# A nanobody against an enterobacterial gene expression modulator

An aspartate on a helix, flanked by arginines and lying near a tryptophan, marked the site recognized on this target, a gene expression modulator from Enterobacteriaceae. The binder was a nanobody (VHH).

Target sequence: MNKMDLVRQLRKIKSADNLDKVAEHMEMKLSGDDRFILREAADHRRAEIAMNRFFDRVPKEAWKYVR

Starting nanobody: QVQLVESGGGMVQPGGSLRLSCAASGFTFSEYYMSWVRRAPGKGPEWVSYINGDGGETIYADSVKGRFTISRDNAKNTLYLQMNSLKPEDTALYYCARMRGPFYRGGVYWGQGTQVTVSS

This is the structural model for those sequences.
Amino acid sequence: MNKMDLVRQLRKIKSADNLDKVAEHMEMKLSGDDRFILREAADHRRAEIAMNRFFDRVPKEAWKYVR
Amino acid sequence: QVQLVESGGGMVQPGGSLRLSCAASGFTFSEYYMSWVRRAPGKGPEWVSYINGDGGETIYADSVKGRFTISRDNAKNTLYLQMNSLKPEDTALYYCARMRGPFYRGGVYWGQGTQVTVSS
């Protein structure tokens, strides 16, 4: 399981609320280290939604935009 | 059943210190980011600080940086917030929150809160 592949898959989701619901359901189906890879991917995508742009690495200033 | 129980709030004069605690149960504590969130009278929630599962990464709001320190003791399932140099604007209800990441809000769980009042 690769984090950036998951991020790219999650880019289909445009709203923070839908992202949170979808990612939570995906995590319920996973075990071991895959759960944490999914959390990191969802966290990355949540930051992209908050800043309204894509990036390969979450910028330091991203936390200022997430409510 | 997940439980987060905050304690350590109270009244203190400006410049004083308090240490908040959050007792966690019902989940594997070390697997989660934890955060402190405050809600001042008449205002929405403000994310004060968060800490990753092993305690190696911390982030602070600019308004508290240098004065507050978040920490955790995974052996005791307890989250802490050391608050120094307290100001009247720090007056708020302080909540402990369980998180899956600093930005991701799926599955966030909240405690009941502990009141901090800073006044002469």

Numbering runs sequentially along each chain and follows no antibody scheme. The aspartate, target Asp43, formed hydrogen bonds with the backbone of Phe103 and Tyr104 in the nanobody's third binding loop, CDR3. Phe103 lay among target Arg46, Ala47, Val58, Ala62, Trp63 and Val66, while Tyr104 rested against target Asp20, Ala23 and Ala42. Nearby, binder Arg100 formed a salt bridge with target Glu27.

Every complex described here was modeled, and every outcome was predicted from those models rather than measured. Each variant was compared with its parent, the best design up to that point.

## 1. P102N + F103R + Y104W

With P102N + F103R + Y104W, predicted binding was far weaker than for the starting design. All three original residues had touched target Asp43, and the variant could not be placed reliably. Putting a charge into the largely nonpolar surroundings of Phe103 was a plausible cause, though the mutations were not separated.

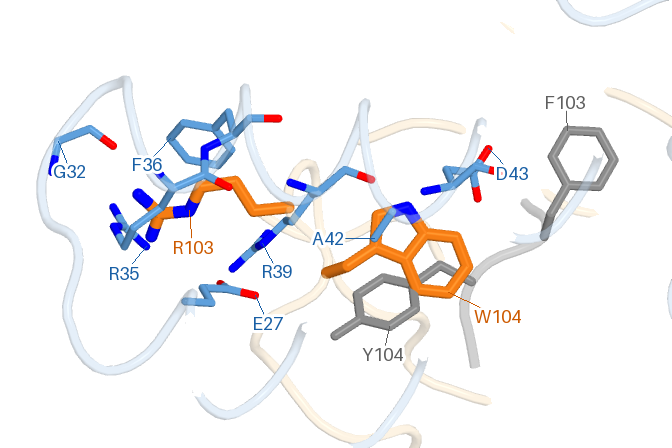
Y104W and F103R laid onto the parent's pose, with old side chains gray, new ones orange and target residues, including Arg39, Ala42 and Asp43, blue. In every panel, a dashed line is a polar contact in that particular model; only those that persist from model to model count as bonds in the text.

## 2. G106R

G106R lowered predicted affinity sharply. Gly106 had only grazed target Asp20 and Glu24, and although arginine might seem to complement those acids, no dependable complex emerged. The loop may have needed glycine's small size or backbone freedom.

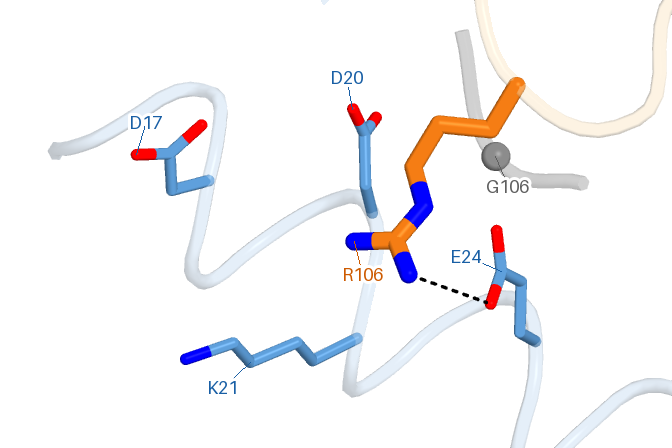
G106R near target Asp17, Asp20, Lys21 and Glu24.

## 3. R105P

R105P underperformed the parent in silico. The backbone of Arg105 had hydrogen-bonded to target Asp20, while its charge sat close to target Arg46. Proline removes that repulsion, but it also lacks an amide hydrogen and restricts the backbone. The variant's placement was too uncertain to show what mattered.

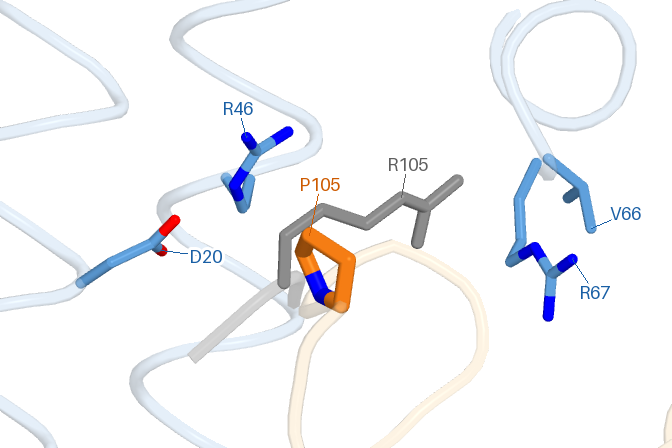
R105P with target Asp20, Arg46, Val66 and Arg67.

## 4. G56S + E57T + R100K

G56S + E57T + R100K made predicted binding far stronger, and this variant became the parent. Positions 56 and 57 in CDR2 had no persistent target contact before or after. Lys100, like the arginine, paired with target Glu27 and lay against the positively charged Arg39.

New contacts appeared elsewhere: binder Trp47, Pro102 and Arg105 met target Val66, Trp63 and Arg46, respectively. The nanobody may have settled more closely, but no single mutation could be credited.

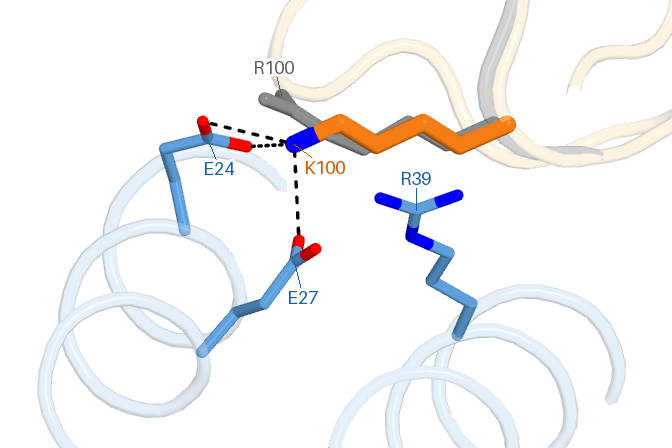
R100K beside target Glu24, Glu27 and Arg39.

## 5. G106K

For G106K, predicted affinity was far lower than for the new parent. Glycine's glancing approach to target Asp20 and Glu24 gave way to an ill-defined complex. As with arginine, neighboring acids were apparently not enough to reward a long, positive side chain.

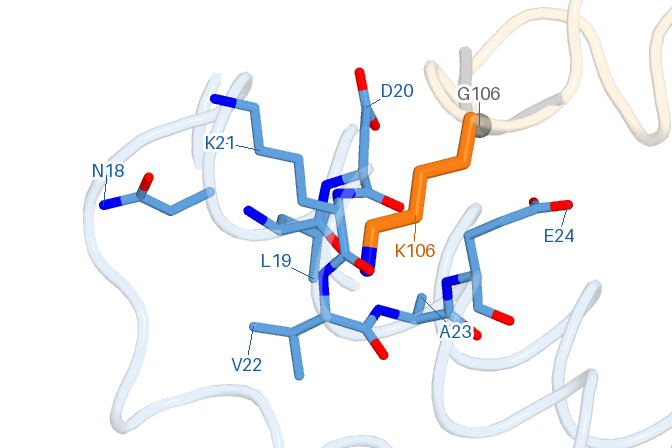
G106K overlaid on the parent's pose near target Asp20, Lys21 and Glu24.

## 6. E31Q + Y32F + K100P

The E31Q + Y32F + K100P variant underperformed badly in silico. In the parent, Glu31 lay against target Phe36, Tyr32 hydrogen-bonded to target Arg39, and Lys100 paired with target Glu27. Removing the tyrosine hydroxyl and the lysine charge together could explain why no convincing arrangement remained.

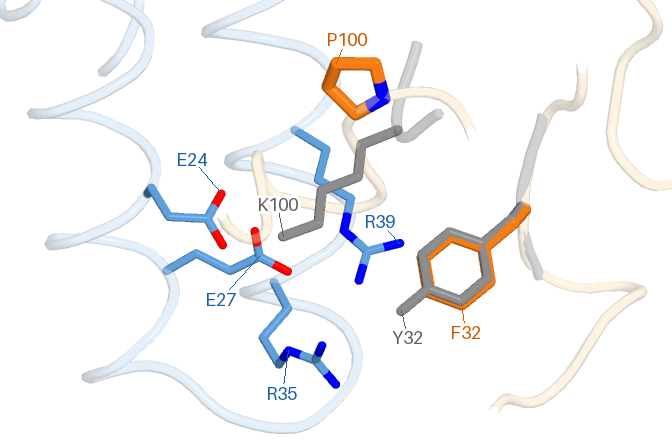
K100P and Y32F superimposed on the parent's pose, with target Glu27, Arg35 and Arg39.

## 7. M99H + K100R + P102L

Predicted binding was much weaker with M99H + K100R + P102L. Met99 had made no lasting contact, whereas Pro102 had touched target Asp43 and Trp63. The variant had no reliable orientation. Because arginine at position 100 had supported the starting complex, suspicion fell more on the other two mutations.

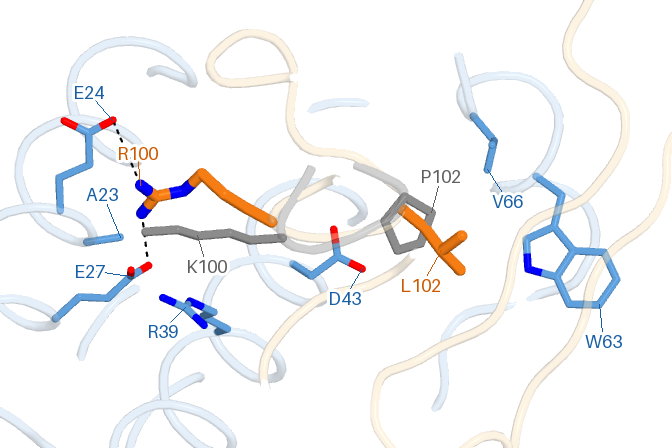
K100R and P102L with target Glu27, Arg39, Asp43 and Trp63.

## 8. E31Y + Y50I + K100D

E31Y + Y50I + K100D gave a far lower predicted affinity. Glu31 had rested on target Phe36 and Tyr50 had skimmed target Trp63, but the new contacts could not be established. Aspartate at position 100 would face target Glu27 with a like charge, making the lost salt bridge a likely contributor.

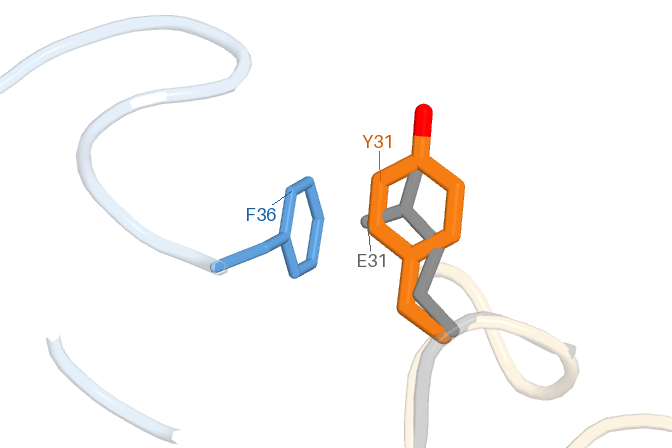
E31Y laid onto the parent's pose beside target Phe36.

## 9. K100R + P102L + R105P

K100R + P102L + R105P underperformed in silico by a wide margin. It removed the proline next to target Asp43 and Trp63 and introduced another where the binder's backbone had bonded to target Asp20. These changes may have reshaped CDR3, although there was no trustworthy complex to inspect.

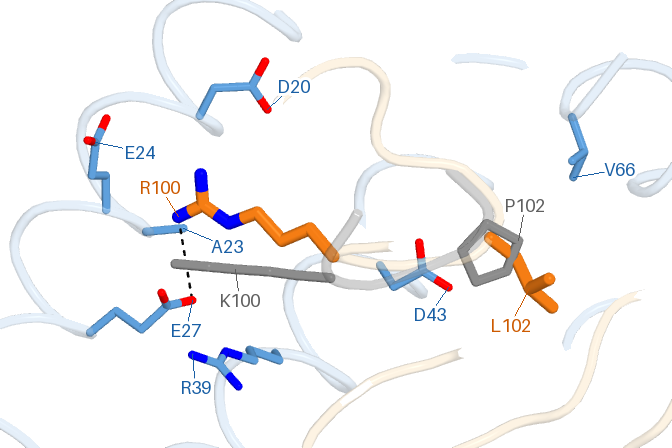
K100R and P102L near target Glu27, Arg39, Asp43 and Val66.

## 10. K100D + P102N + F103L

After K100D + P102N + F103L, predicted binding was far weaker, and no clear binding mode remained. The mutations reversed the charge facing target Glu27, put a polar group beside target Trp63 and removed the aromatic ring lying among target Ala47, Ala62 and Val66. Any of these could have contributed.

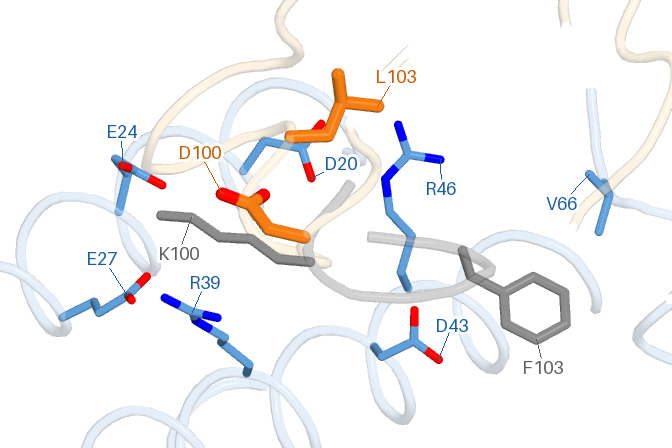
F103L and K100D overlaid on the parent's pose, with target Glu27, Asp43, Arg46 and Val66.

## 11. I59Y + G101T + G106K

I59Y + G101T + G106K had lower predicted affinity than the parent. Tyr59 kept the contact with target Trp63, and Lys106 brushed target Asp20. Where glycine had hardly reached target Asp43, Thr101 hydrogen-bonded to it and also met Arg39.

Other contacts shifted too. Binder Lys100, Pro102 and Tyr104 lost their packing against target Glu27, Asp43 and Ala23, respectively, and binder Lys65 approached the like charge of target Lys60. Lysine could thus be accommodated at position 106 in this combination, but the rearrangement seemed to cost more than it gained.

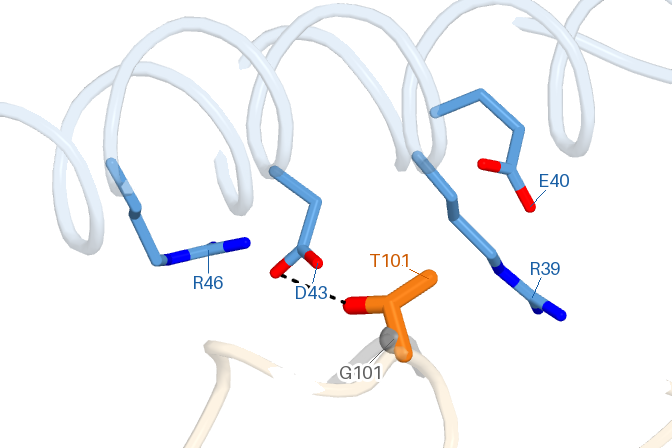
G101T among target Arg39, Glu40, Asp43 and Arg46.

## 12. R105N

R105N greatly weakened predicted binding. Asn105 still touched target Arg46 but lost the backbone hydrogen bond to target Asp20. Binder Tyr104 also parted from Asp20, and binder Glu31 from target Phe36. A new bond from the Phe103 backbone to Arg46 apparently could not offset this wider disturbance.

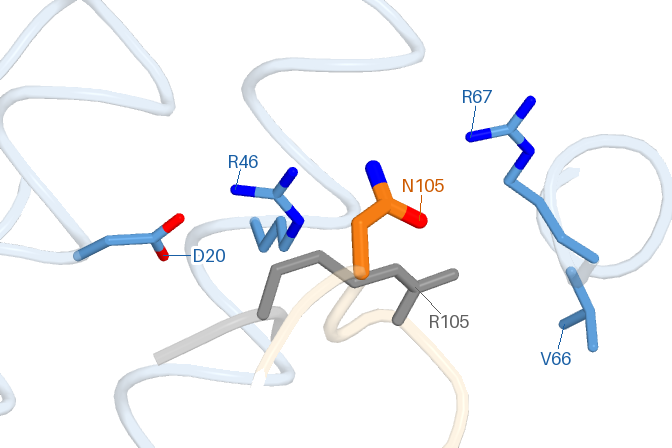
R105N with target Asp20, Arg46, Val66 and Arg67.

## 13. R105P

R105P, now made on the parent from variant 4, again underperformed in silico. Pro105 kept neither the bond to target Asp20 nor the contact with target Arg46. Binder Tyr104 switched its hydrogen bond from the backbone of target Glu24 to Glu27, and binder Gly107 lost its bond to Glu24, suggesting that proline displaced the adjoining loop.

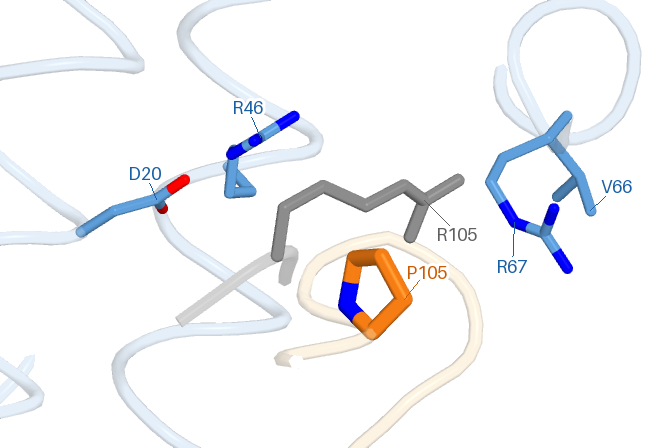
R105P near target Asp20, Arg46, Val66 and Arg67.

## 14. P102I

P102I outperformed the parent in silico and was carried forward. Ile102 kept the contact with target Trp63 and exchanged proline's packing against target Asp43 for a backbone hydrogen bond, although binder Arg105 lost touch with target Arg46. Isoleucine probably helped by supplying the amide hydrogen that proline lacks while remaining nonpolar and conformationally restricted.

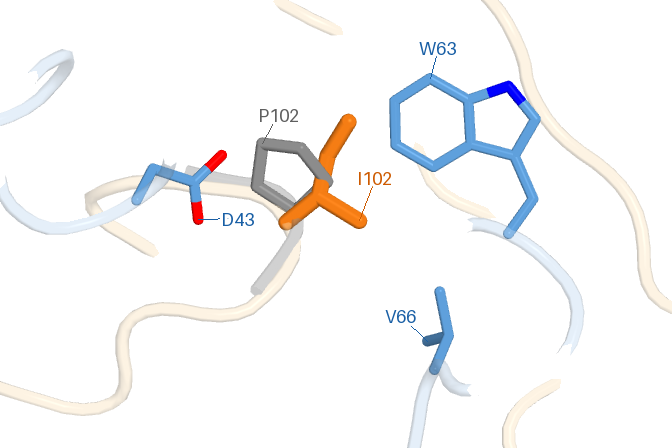
P102I beside target Asp43, Trp63 and Val66.

## 15. K100D + F103Y + Y104I

Against the new parent, K100D + F103Y + Y104I showed far lower predicted affinity. Besides opposing the charge of target Glu27, it added a hydroxyl to the ring near target Ala47 and Ala62 and removed the tyrosine that bonded to the backbone of target Glu24. No credible complex resulted, and the three effects could not be disentangled.

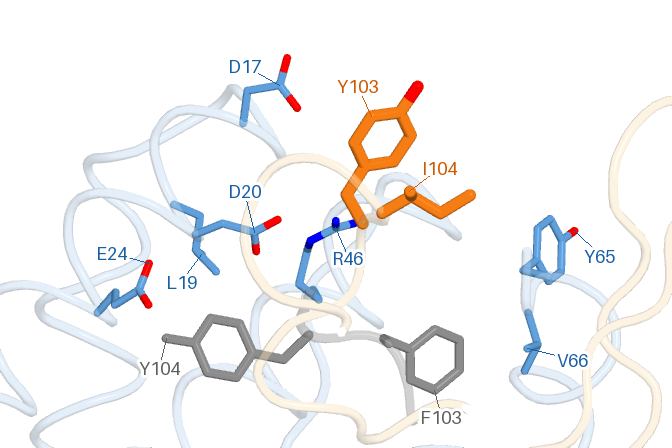
F103Y and Y104I laid onto the parent's pose, with target Asp20, Glu24, Arg46 and Val66.

## 16. I102N

I102N left predicted binding much weaker and the nanobody's placement unresolved. Asparagine could in principle offer target Asp43 the same backbone hydrogen bond as isoleucine. The side chain therefore seemed to matter as well, perhaps because a polar amide poorly replaced the hydrocarbon against target Trp63.

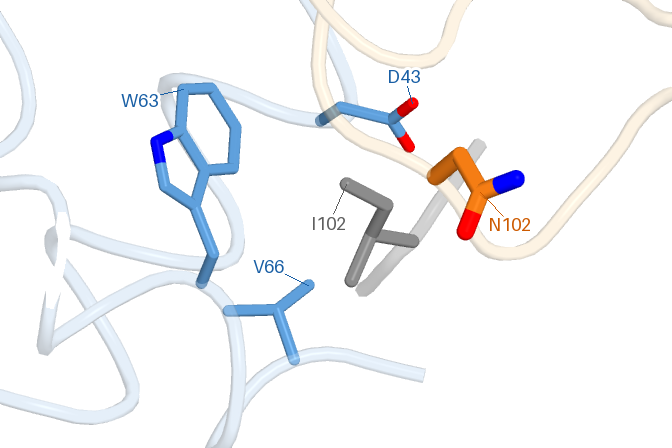
I102N beside target Asp43, Trp63 and Val66.

## 17. Y50M + Y104F + R105E

Y50M + Y104F + R105E fell far short of the parent in silico. In that parent, Tyr50 touched target Val66, while Tyr104 and Arg105 hydrogen-bonded to the backbones of target Glu24 and Arg67, respectively. Both side-chain donors were removed, and glutamate may have been repelled by target Asp20, though the modeled complex was too uncertain to confirm this.

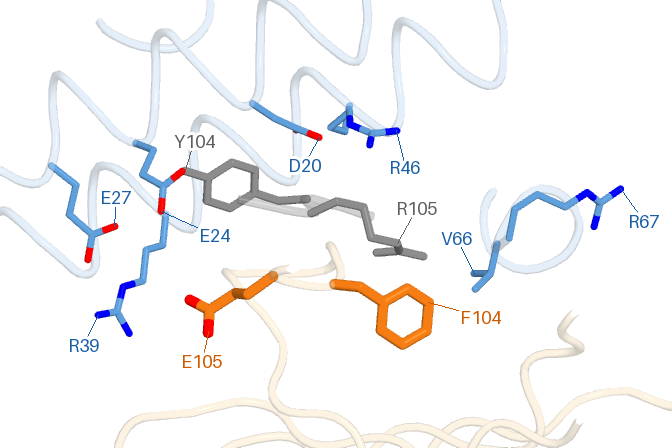
Y104F and R105E superimposed on the parent's pose, with target Asp20, Glu24, Arg46 and Arg67.

## 18. Y32Q + I102M + Y104F

Predicted affinity dropped steeply with Y32Q + I102M + Y104F, which lacked a well-defined position on the target. Tyr32 had only lightly touched target Arg39. Likelier causes were the loss of the Tyr104 hydroxyl at target Glu24 and the exchange of branched isoleucine for flexible methionine beside target Trp63, but neither was tested alone.

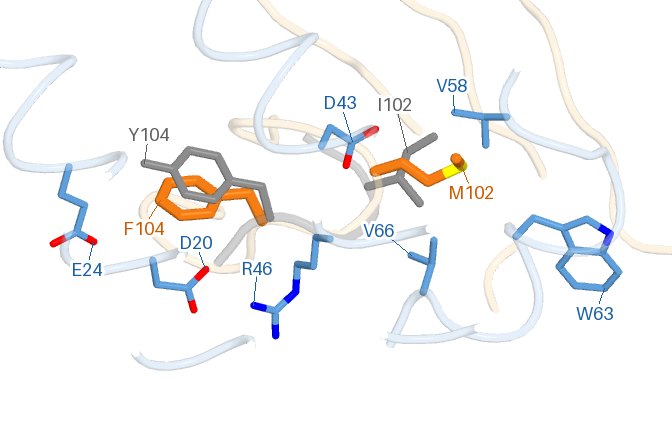
Y104F and I102M with target Asp20, Glu24, Asp43 and Trp63.

## What the predictions favored

The best design was variant 14, carrying G56S + E57T + R100K + P102I. It far outperformed the starting nanobody in silico, and its interface was predicted with confidence.

Final nanobody: QVQLVESGGGMVQPGGSLRLSCAASGFTFSEYYMSWVRRAPGKGPEWVSYINGDGSTTIYADSVKGRFTISRDNAKNTLYLQMNSLKPEDTALYYCARMKGIFYRGGVYWGQGTQVTVSS

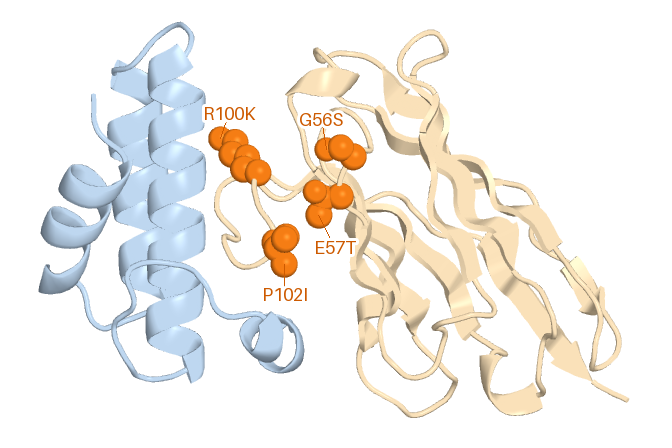
The whole final complex, with the target pale blue, the binder pale orange and side chains that differ from the start as orange spheres.

The predictions favored a CDR3 that presented the backbone of positions 102 to 104 to target Asp43. At position 102 they preferred isoleucine against target Trp63, with proline second. Asparagine fared poorly, as did combinations containing leucine or methionine, so hydrophobicity alone may not suffice. Phe103 occupied the nonpolar patch around target Ala47, Ala62, Trp63 and Val66, and Tyr104 reached the backbone of target Glu24. Every variant replacing either ring underperformed, though always with other mutations present.

Around this core, the favored designs kept a positive residue at position 100 opposite target Glu27, arginine at 105 and glycine at 106. Lys100 was favored together with Ser56 and Thr57. Binder Glu31 added contacts with target Arg35 and Phe36, binder Trp47 and Tyr50 with target Val66, and binder Ile59 with target Trp63.

The predictions disfavored asparagine at 102, proline or asparagine at 105, long basic side chains at 106, and combinations placing aspartate or proline at 100. Overall, they favored a loop that held its backbone against the target's central aspartate, with its two aromatic rings in place and a branched nonpolar residue just before them.